# A nanobody against a heavy-metal-associated domain

A methionine projects from a helix of this target, offering a flexible, hydrophobic side chain for a binder to close around. The target is a heavy-metal-associated domain-containing protein from a Calditrichota bacterium, and the binder is a 125-residue nanobody. All structures and binding effects described here come from computation, and none is an experimental result.

Target sequence: METVITVKGMKCGGCANTVEESIKKISGVQSVSVNLESGHVTVQSNESIPQTAFEMAVSSAGFTFVKS

Starting nanobody: QVQLVESGGGLVQTGGSLRLSCAASGRTDSIEAMGWFRQAPGKEREFVSSIDWISGSPFYANSVKGRFTISRDNAKNTVYLQMNSLKAEDTAVYYCAALTLEDYDSDTEESTIYWGQGTQVTVSS

Structure prediction before any mutation:
């Protein structure tokens, strides 16, 4: 399963690592890929995970997500 | 614009149970999810559990899965965390969080997260 969220405010590799680590702690997450230029965070999972779980993790780290 | 009030923390022995509550007030109509984080002394705040506000779908950090249960009462804008089989490493300040989506412009929404004041949970042997 693949989930993509758009995150504002990731300016460097350290920010991307923080977001990635926060998401990886969520049960069922297999991999996380962060594109710093687009702000896209792609999550591969082996179960259906509510997108709001990822959003809570990202927001707790101080980043805003955007929906359109 | 959302206020969160936690309750239910306290002192309990290893293997014991506690139930935390968090009531949301203010502009609660935009809440997408509520959840719990915790911060032990000298550590960073970590995710514990969340619940999707619309569907009621719960989610848990690996460290608490099988021991903690999150639930909600939409009518009261309240989220609960039932904590069972408590361990010393569960000792922390537990923070309620509410995730909202608010209109940014006509085509986009941006997230805002609100935090409670925290409630101390202490697990002793």
């Amino acid at each position: 399963m693949e989930t993509v969220i758009t995150v504002k405010g990731m300016k460097c590799g350290g920010c991307a690592n923080t977001v990635e680590e926060s998401i990886k702690k969520i049960s069922g997450v297999q991999s996380v890929s962060v594109n710093l230029e687009s702000g896209h965070v792609t999550v591969q999972s082996n179960e259906s995970i509510p997108q709001t779980a990822f959003e809570m993790a990202v927001s707790s780290a101080g980043f805003t997500f955007v929906k359109s | 614009q959302v206020q969160l009030v936690e309750s239910g923390g306290g002192l309990v022995q290893t293997g014991g149970s506690l139930r935390l509550s968090c009531a949301a007030s203010g502009r609660t109509d935009s809440i997408e999810a509520m959840g719990w984080f915790r911060q032990a002394p000298g550590k960073e705040r970590e995710f514990v559990s969340s619940i999707d506000w619309i569907s009621g779908s719960p989610f848990y950090a690996n460290s608490v899965k099988g021991r903690f249960t999150i639930s909600r009462d939409n009518a009261k804008n309240t989220v609960y965390l039932q904590m069972n089989s408590l361990k010393a490493e569960d000792t922390a300040v537990y923070y309620c969080a509410a995730l909202t989506l608010e209109d940014y412009d006509s085509d986009t929404e941006e997230s805002t997260i609100y935090w409670g004041q925290g409630t101390q949970v202490t697990v002793s042997s």

Residues are numbered sequentially along each chain, without an antibody numbering scheme. That methionine, target Met56, meets binder Ala33, Phe37 and Leu99. Nearby, the binder's CDR3 loop runs along a target strand, where binder Ser111 and Glu109 make backbone hydrogen bonds with target Phe65 and Lys67, respectively. Each trial makes one substitution in the current lead, initially the starting nanobody, and is compared with that lead.

## CDR1 at the helix

Trial 1 changes alanine 33 to isoleucine, and predicted affinity falls. The larger side chain keeps alanine's contacts with target Thr52 and Met56 and also reaches Glu55. However, binder Leu99 and Leu101 lose target Phe65, and binder Phe59 loses target Ile49, suggesting that the added bulk shifts the fit.

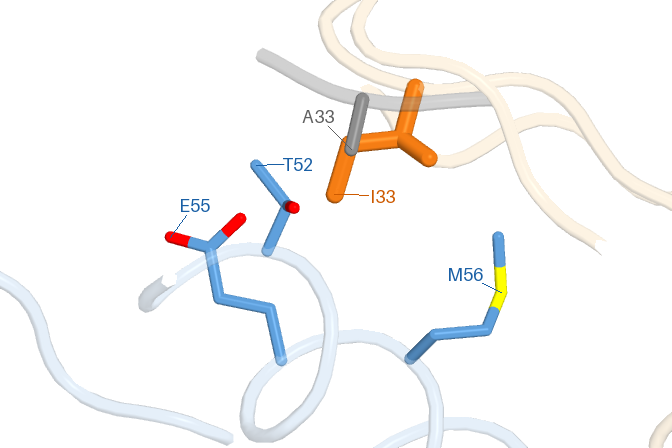
Binder alanine 33 to isoleucine beside target Thr52, Glu55 and Met56, with the old side chain gray, the new one orange and target residues blue, as in all close-ups. Here and below, any dashes link polar atoms that lie close in one sampled model; only those that persist from model to model count as bonds in the text.

## CDR3 along the strand

In trial 2, serine 111 to leucine is predicted to weaken binding. Leucine keeps the backbone pairing with target Phe65 and adds contact with Glu55 and Lys67, but lacks the hydroxyl that bonds to the Phe65 backbone. Binder Leu99 and Leu101 also lose Phe65, and binder Ala33 loses target Met56. Leucine may fit this space awkwardly.

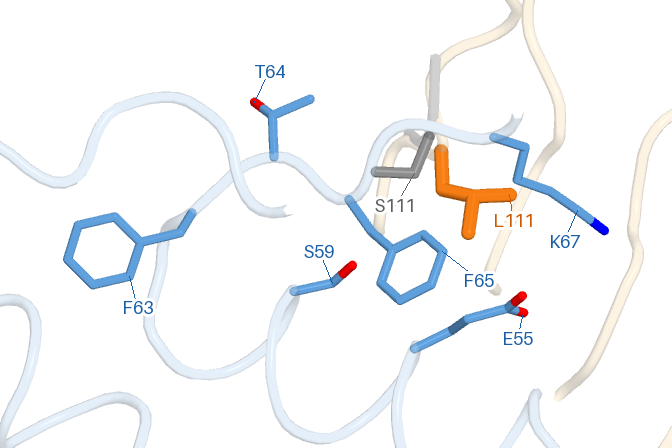
Binder serine 111 to leucine, with target Glu55, Phe65 and Lys67 among the residues shown.

Trial 3, aspartate 107 to serine, leaves predicted affinity about the same, and the current lead stays. Both residues only graze target Lys67 and Ser68, so the negative charge seems to contribute little.

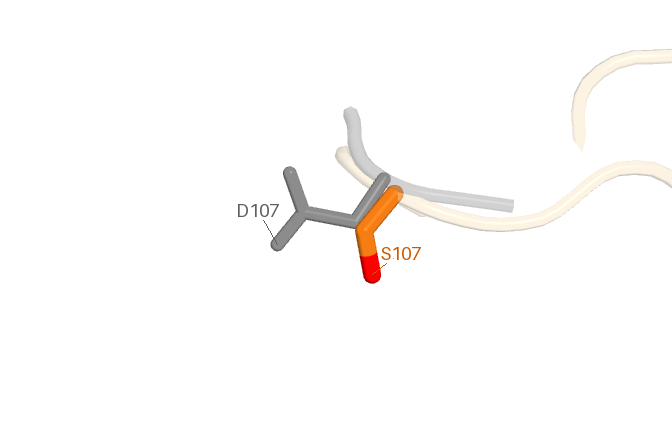
Binder aspartate 107 to serine, with no target residue near enough to be drawn.

Serine 111 to threonine, in trial 4, underperforms in silico. Although threonine retains a hydroxyl, the hydrogen bonds to target Phe65 disappear, leaving only marginal contact with Glu55, Ser59 and Phe65. A chemically conservative substitution can still disturb strand pairing.

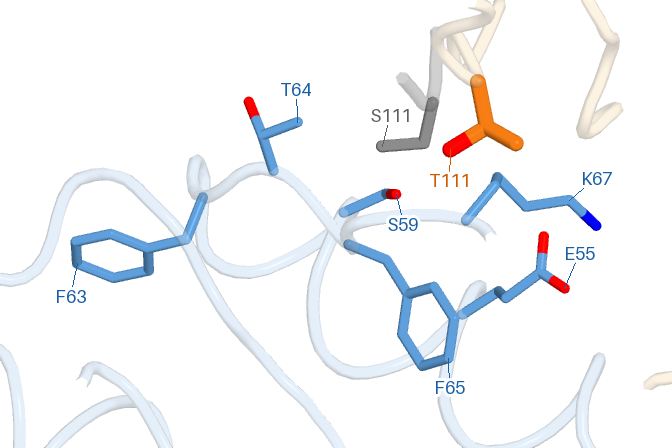
Binder serine 111 to threonine near target Glu55, Ser59 and Phe65.

Trial 5 takes threonine 108 to leucine, which is expected to give a weaker binder. Threonine brushes target Val66, Lys67 and Ser68, and leucine merely brushes Val66 and Lys67, so its hydrophobic surface finds little to cover. Binder Ser111 gains a hydrogen bond to target Glu55, but the Ala33, Leu99 and Leu101 contacts lost in trial 2 go again.

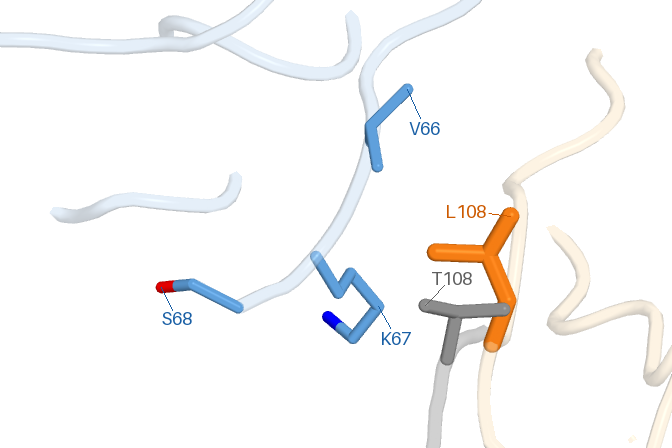
Binder threonine 108 to leucine beside target Val66, Lys67 and Ser68.

With leucine 101 to alanine, in trial 6, predicted affinity drops. Leucine rests against target Phe65 and Lys67, whereas alanine scarcely reaches Lys67. Removing this nonpolar cover is a plausible cost, since a lysine's long carbon chain is itself a useful packing surface.

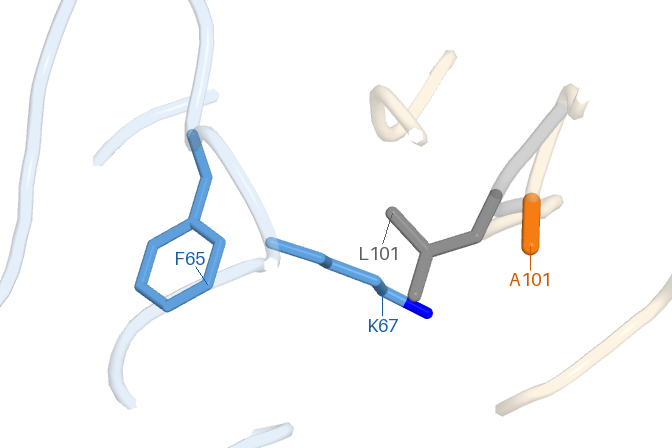
Binder leucine 101 to alanine next to target Phe65 and Lys67.

## Beside Met56

Trial 7, glycine 35 to glutamate, is predicted to weaken binding greatly. Glycine sits at the edge of contact with target Met56, and the variant yields no reliable model of the complex. There are no new contacts to interpret, but a charged side chain beside the methionine could be both crowded and cut off from water.

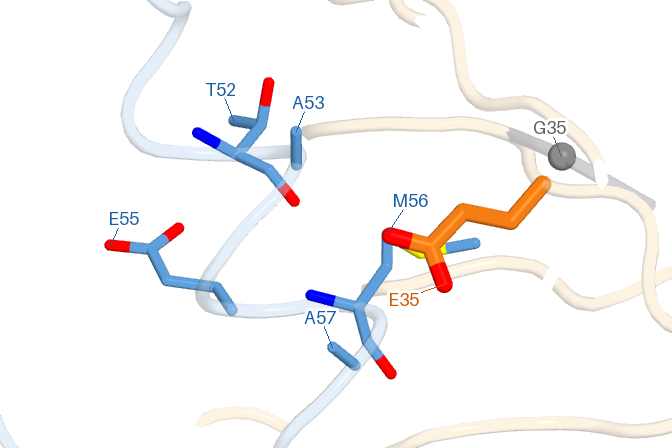
Binder glycine 35 to glutamate, overlaid on the earlier design's pose, near target Thr52, Glu55 and Met56.

## Around Phe65 and Lys67

In trial 8, serine 111 to valine outperforms the starting design in silico by a wide margin and becomes the current lead. Valine gives up the hydroxyl bond but preserves the backbone pairing with target Phe65, while nestling against Glu55, Phe65 and Lys67. Binder Thr108 also settles against target Val66, though binder Ala33 loses target Met56 and binder Leu99 loses target Phe65.

Leucine touches the same target residues and threonine has nearly the same shape, yet both underperform in silico. The position may therefore reward a combination: a side chain that is compact, branched close to the backbone and wholly nonpolar.

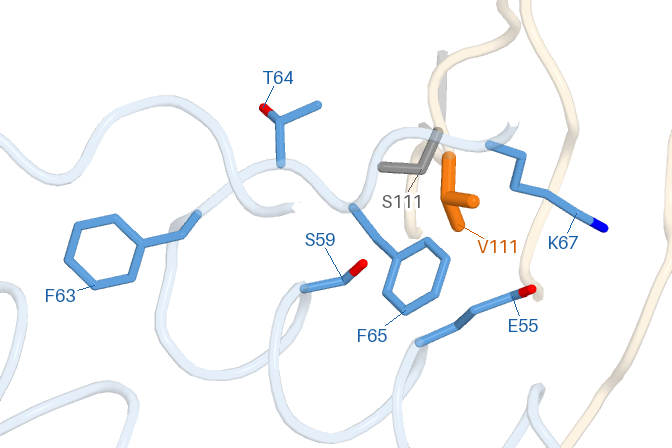
Binder serine 111 to valine, with target Glu55, Phe65 and Lys67 among the surrounding residues.

Trial 9 changes glutamate 32 to asparagine, and predicted affinity falls. In the current lead, this CDR1 glutamate forms a salt bridge with target Lys67 while lying near the like-charged target Glu55. Asparagine replaces that repulsion with a hydrogen bond to Glu55 but forfeits the salt bridge, apparently an unfavorable exchange for this side chain.

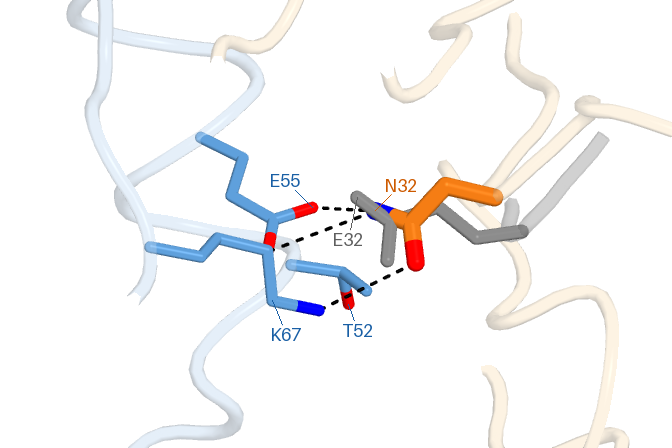
Binder glutamate 32 to asparagine near target Thr52, Glu55 and Lys67.

Glutamate 109 to glycine, in trial 10, is expected to make a much weaker binder. The backbone hydrogen bond with target Lys67 survives, so the contacts do not explain the result. Glycine's flexibility may make the loop costlier to hold in its bound shape.

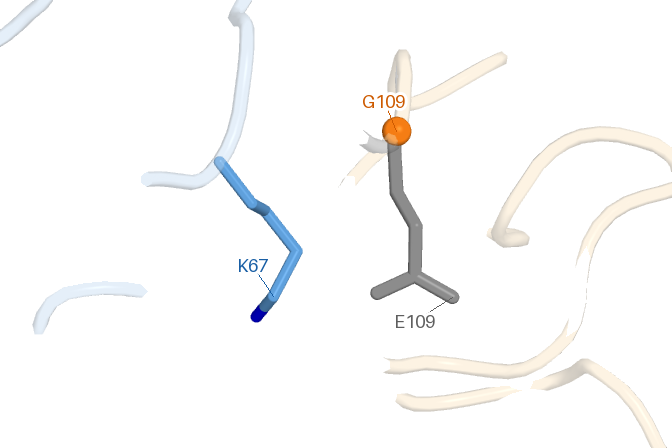
Binder glutamate 109 to glycine beside target Lys67.

Trial 11 replaces valine 111 with methionine, and predicted affinity falls sharply. Methionine keeps both the backbone bond and the packing with target Phe65, but loses Glu55 and Lys67. A distant salt bridge between binder Glu44 and target Lys25 also disappears. The long, flexible side chain seems a poor stand-in for compact valine.

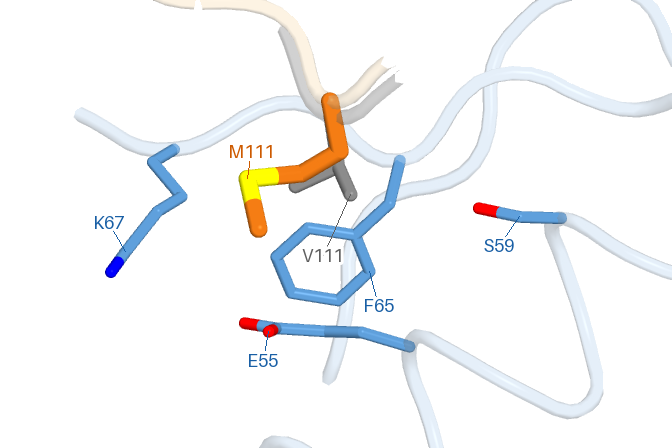
Binder valine 111 to methionine among target Glu55, Ser59, Phe65 and Lys67.

## Where helix and strand meet the binder

In trial 12, isoleucine 113 to leucine underperforms badly in silico. Leucine retains contact with target Ser59 and adds Ser60, but binder Val111 loses its backbone bond to target Phe65, and binder Glu44 its bridge to target Lys25. The side chains are isomers, so the position of the branch may matter for keeping CDR3 aligned.

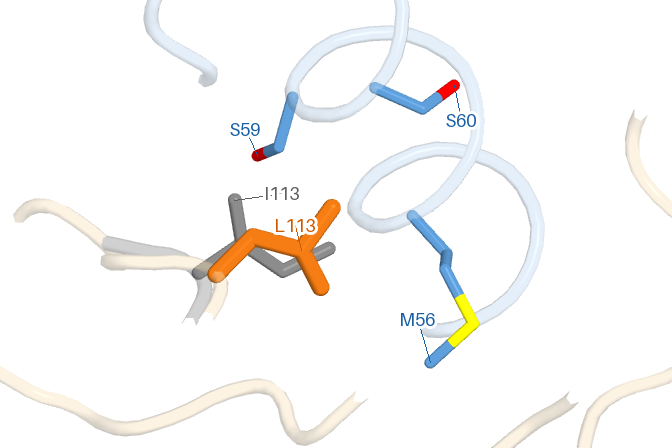
Binder isoleucine 113 to leucine near target Met56, Ser59 and Ser60.

Trial 13, glycine 35 to aspartate, is predicted to weaken binding severely. As with glutamate, no dependable bound arrangement emerges. Shortening the acid does not relieve the problem beside target Met56, though these variants cannot separate the effect of size from that of charge.

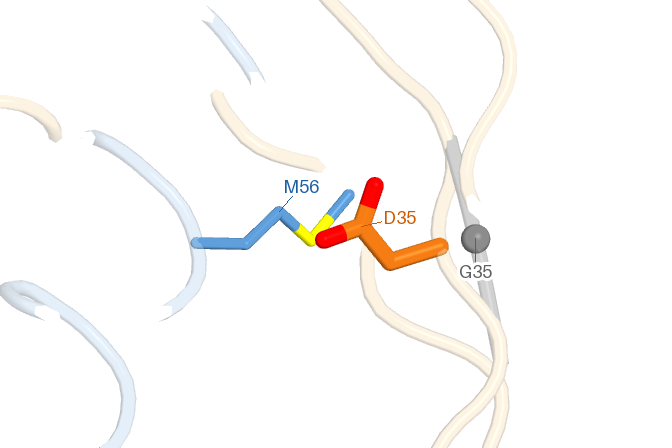
Binder glycine 35 to aspartate, superimposed on the earlier design's pose, beside target Met56.

With leucine 101 to proline, in trial 14, predicted affinity plunges. Leucine's contact with target Lys67 vanishes, and proline makes no consistent contact of its own. Binder Val111 also loses its packing and backbone bond with target Phe65. Like alanine, proline removes cover from the strand, and its constrained backbone may additionally reshape the loop.

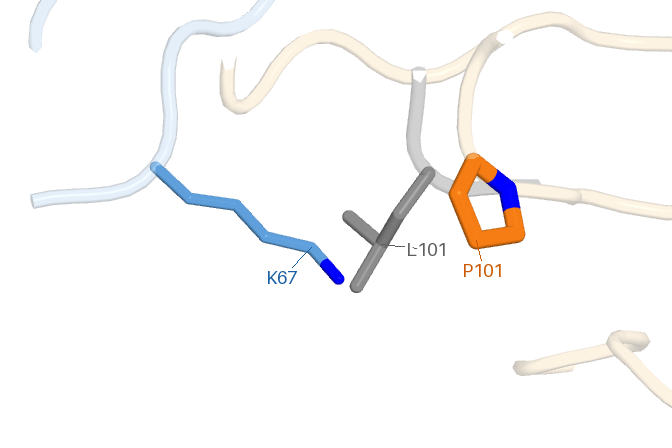
Binder leucine 101 to proline near target Lys67.

## CDR1 and CDR2 facing the helix

Trial 15, glutamate 32 to glycine, is expected to give a far weaker binder. The salt bridge to target Lys67 and the repulsion from Glu55 both go, with no lasting contact in their place. Unlike asparagine, glycine offers no compensating hydrogen bond, and it may also loosen CDR1.

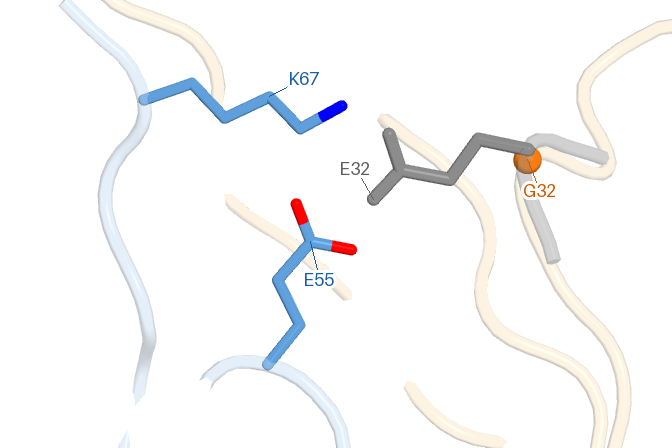
Binder glutamate 32 to glycine near target Glu55 and Lys67.

In trial 16, serine 50 to aspartate is predicted to strengthen binding, and this design, which retains Val111, becomes the current lead. Aspartate keeps serine's contact with target Met56 and adds a hydrogen bond to Thr52, while binder Ala97 also comes against Met56. Position 35 lies near the same methionine, but here the acid finds a polar partner, which plausibly explains the difference.

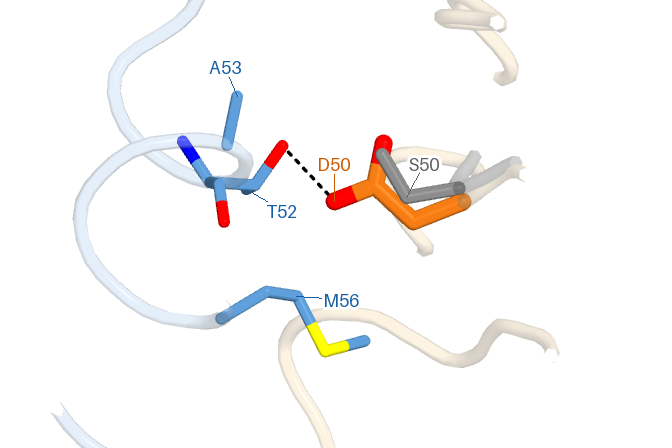
Binder serine 50 to aspartate beside target Thr52, Ala53 and Met56.

Glutamate 32 to histidine, in trial 17, performs about equally in silico, so the current lead keeps glutamate. Histidine trades the salt bridge with target Lys67 for a hydrogen bond to Glu55, and binder Asp50 gains packing against target Thr52. The salt bridge thus appears replaceable. Asparagine makes a similar trade in the earlier lead and fares worse, a difference the contacts do not clearly explain.

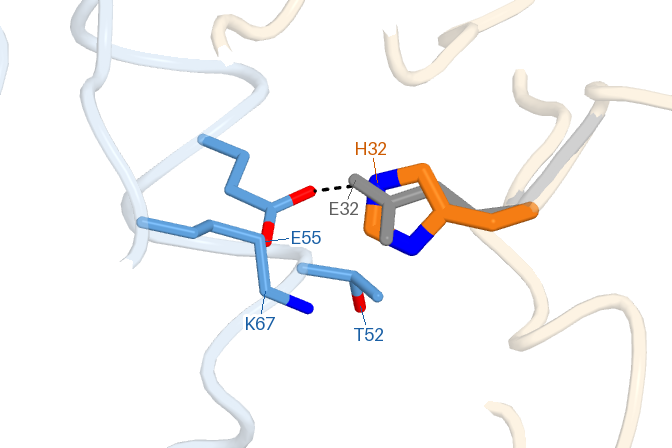
Binder glutamate 32 to histidine near target Thr52, Glu55 and Lys67.

## The whole interface

The best design overall carries serine 111 to valine and serine 50 to aspartate. It is expected to be a much stronger binder than the starting nanobody, and its interface is modelled with confidence.

Final nanobody: QVQLVESGGGLVQTGGSLRLSCAASGRTDSIEAMGWFRQAPGKEREFVSDIDWISGSPFYANSVKGRFTISRDNAKNTVYLQMNSLKAEDTAVYYCAALTLEDYDSDTEEVTIYWGQGTQVTVSS

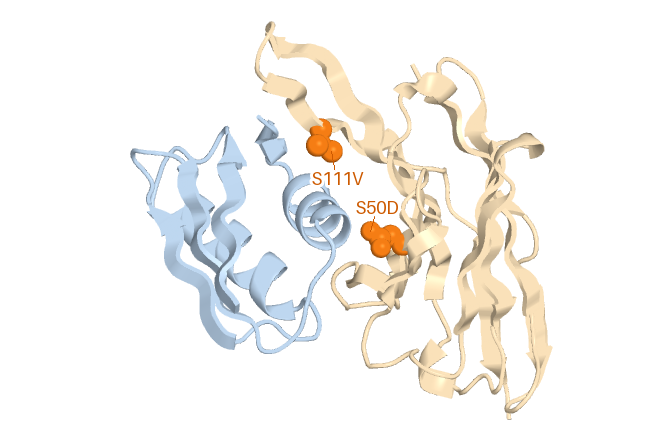
The final complex, with the target pale blue, the binder pale orange and side chains that differ from the start as orange spheres.

On the strand, the predictions favor backbone pairing of binder positions 111 and 109 with target Phe65 and Lys67. Position 111 does best with compact, nonpolar valine, supported by leucine at 101 against target Lys67 and isoleucine at 113 against target Ser59. Extra contacts are no guarantee of improvement, especially when that pairing is lost.

On the helix, they favor mostly nonpolar surroundings for target Met56, supplied by binder Phe37, Phe47, Ala97 and Leu99, with aspartate at 50 to hydrogen-bond to target Thr52. Binder position 32 suits glutamate reaching target Lys67 or histidine reaching target Glu55, while position 107 accepts either aspartate or serine.

The predictions argue against acids at binder position 35, added bulk at 33, glycine at 32 or 109, alanine or proline at 101, leucine at 108 or 113, and leucine, threonine or methionine at 111.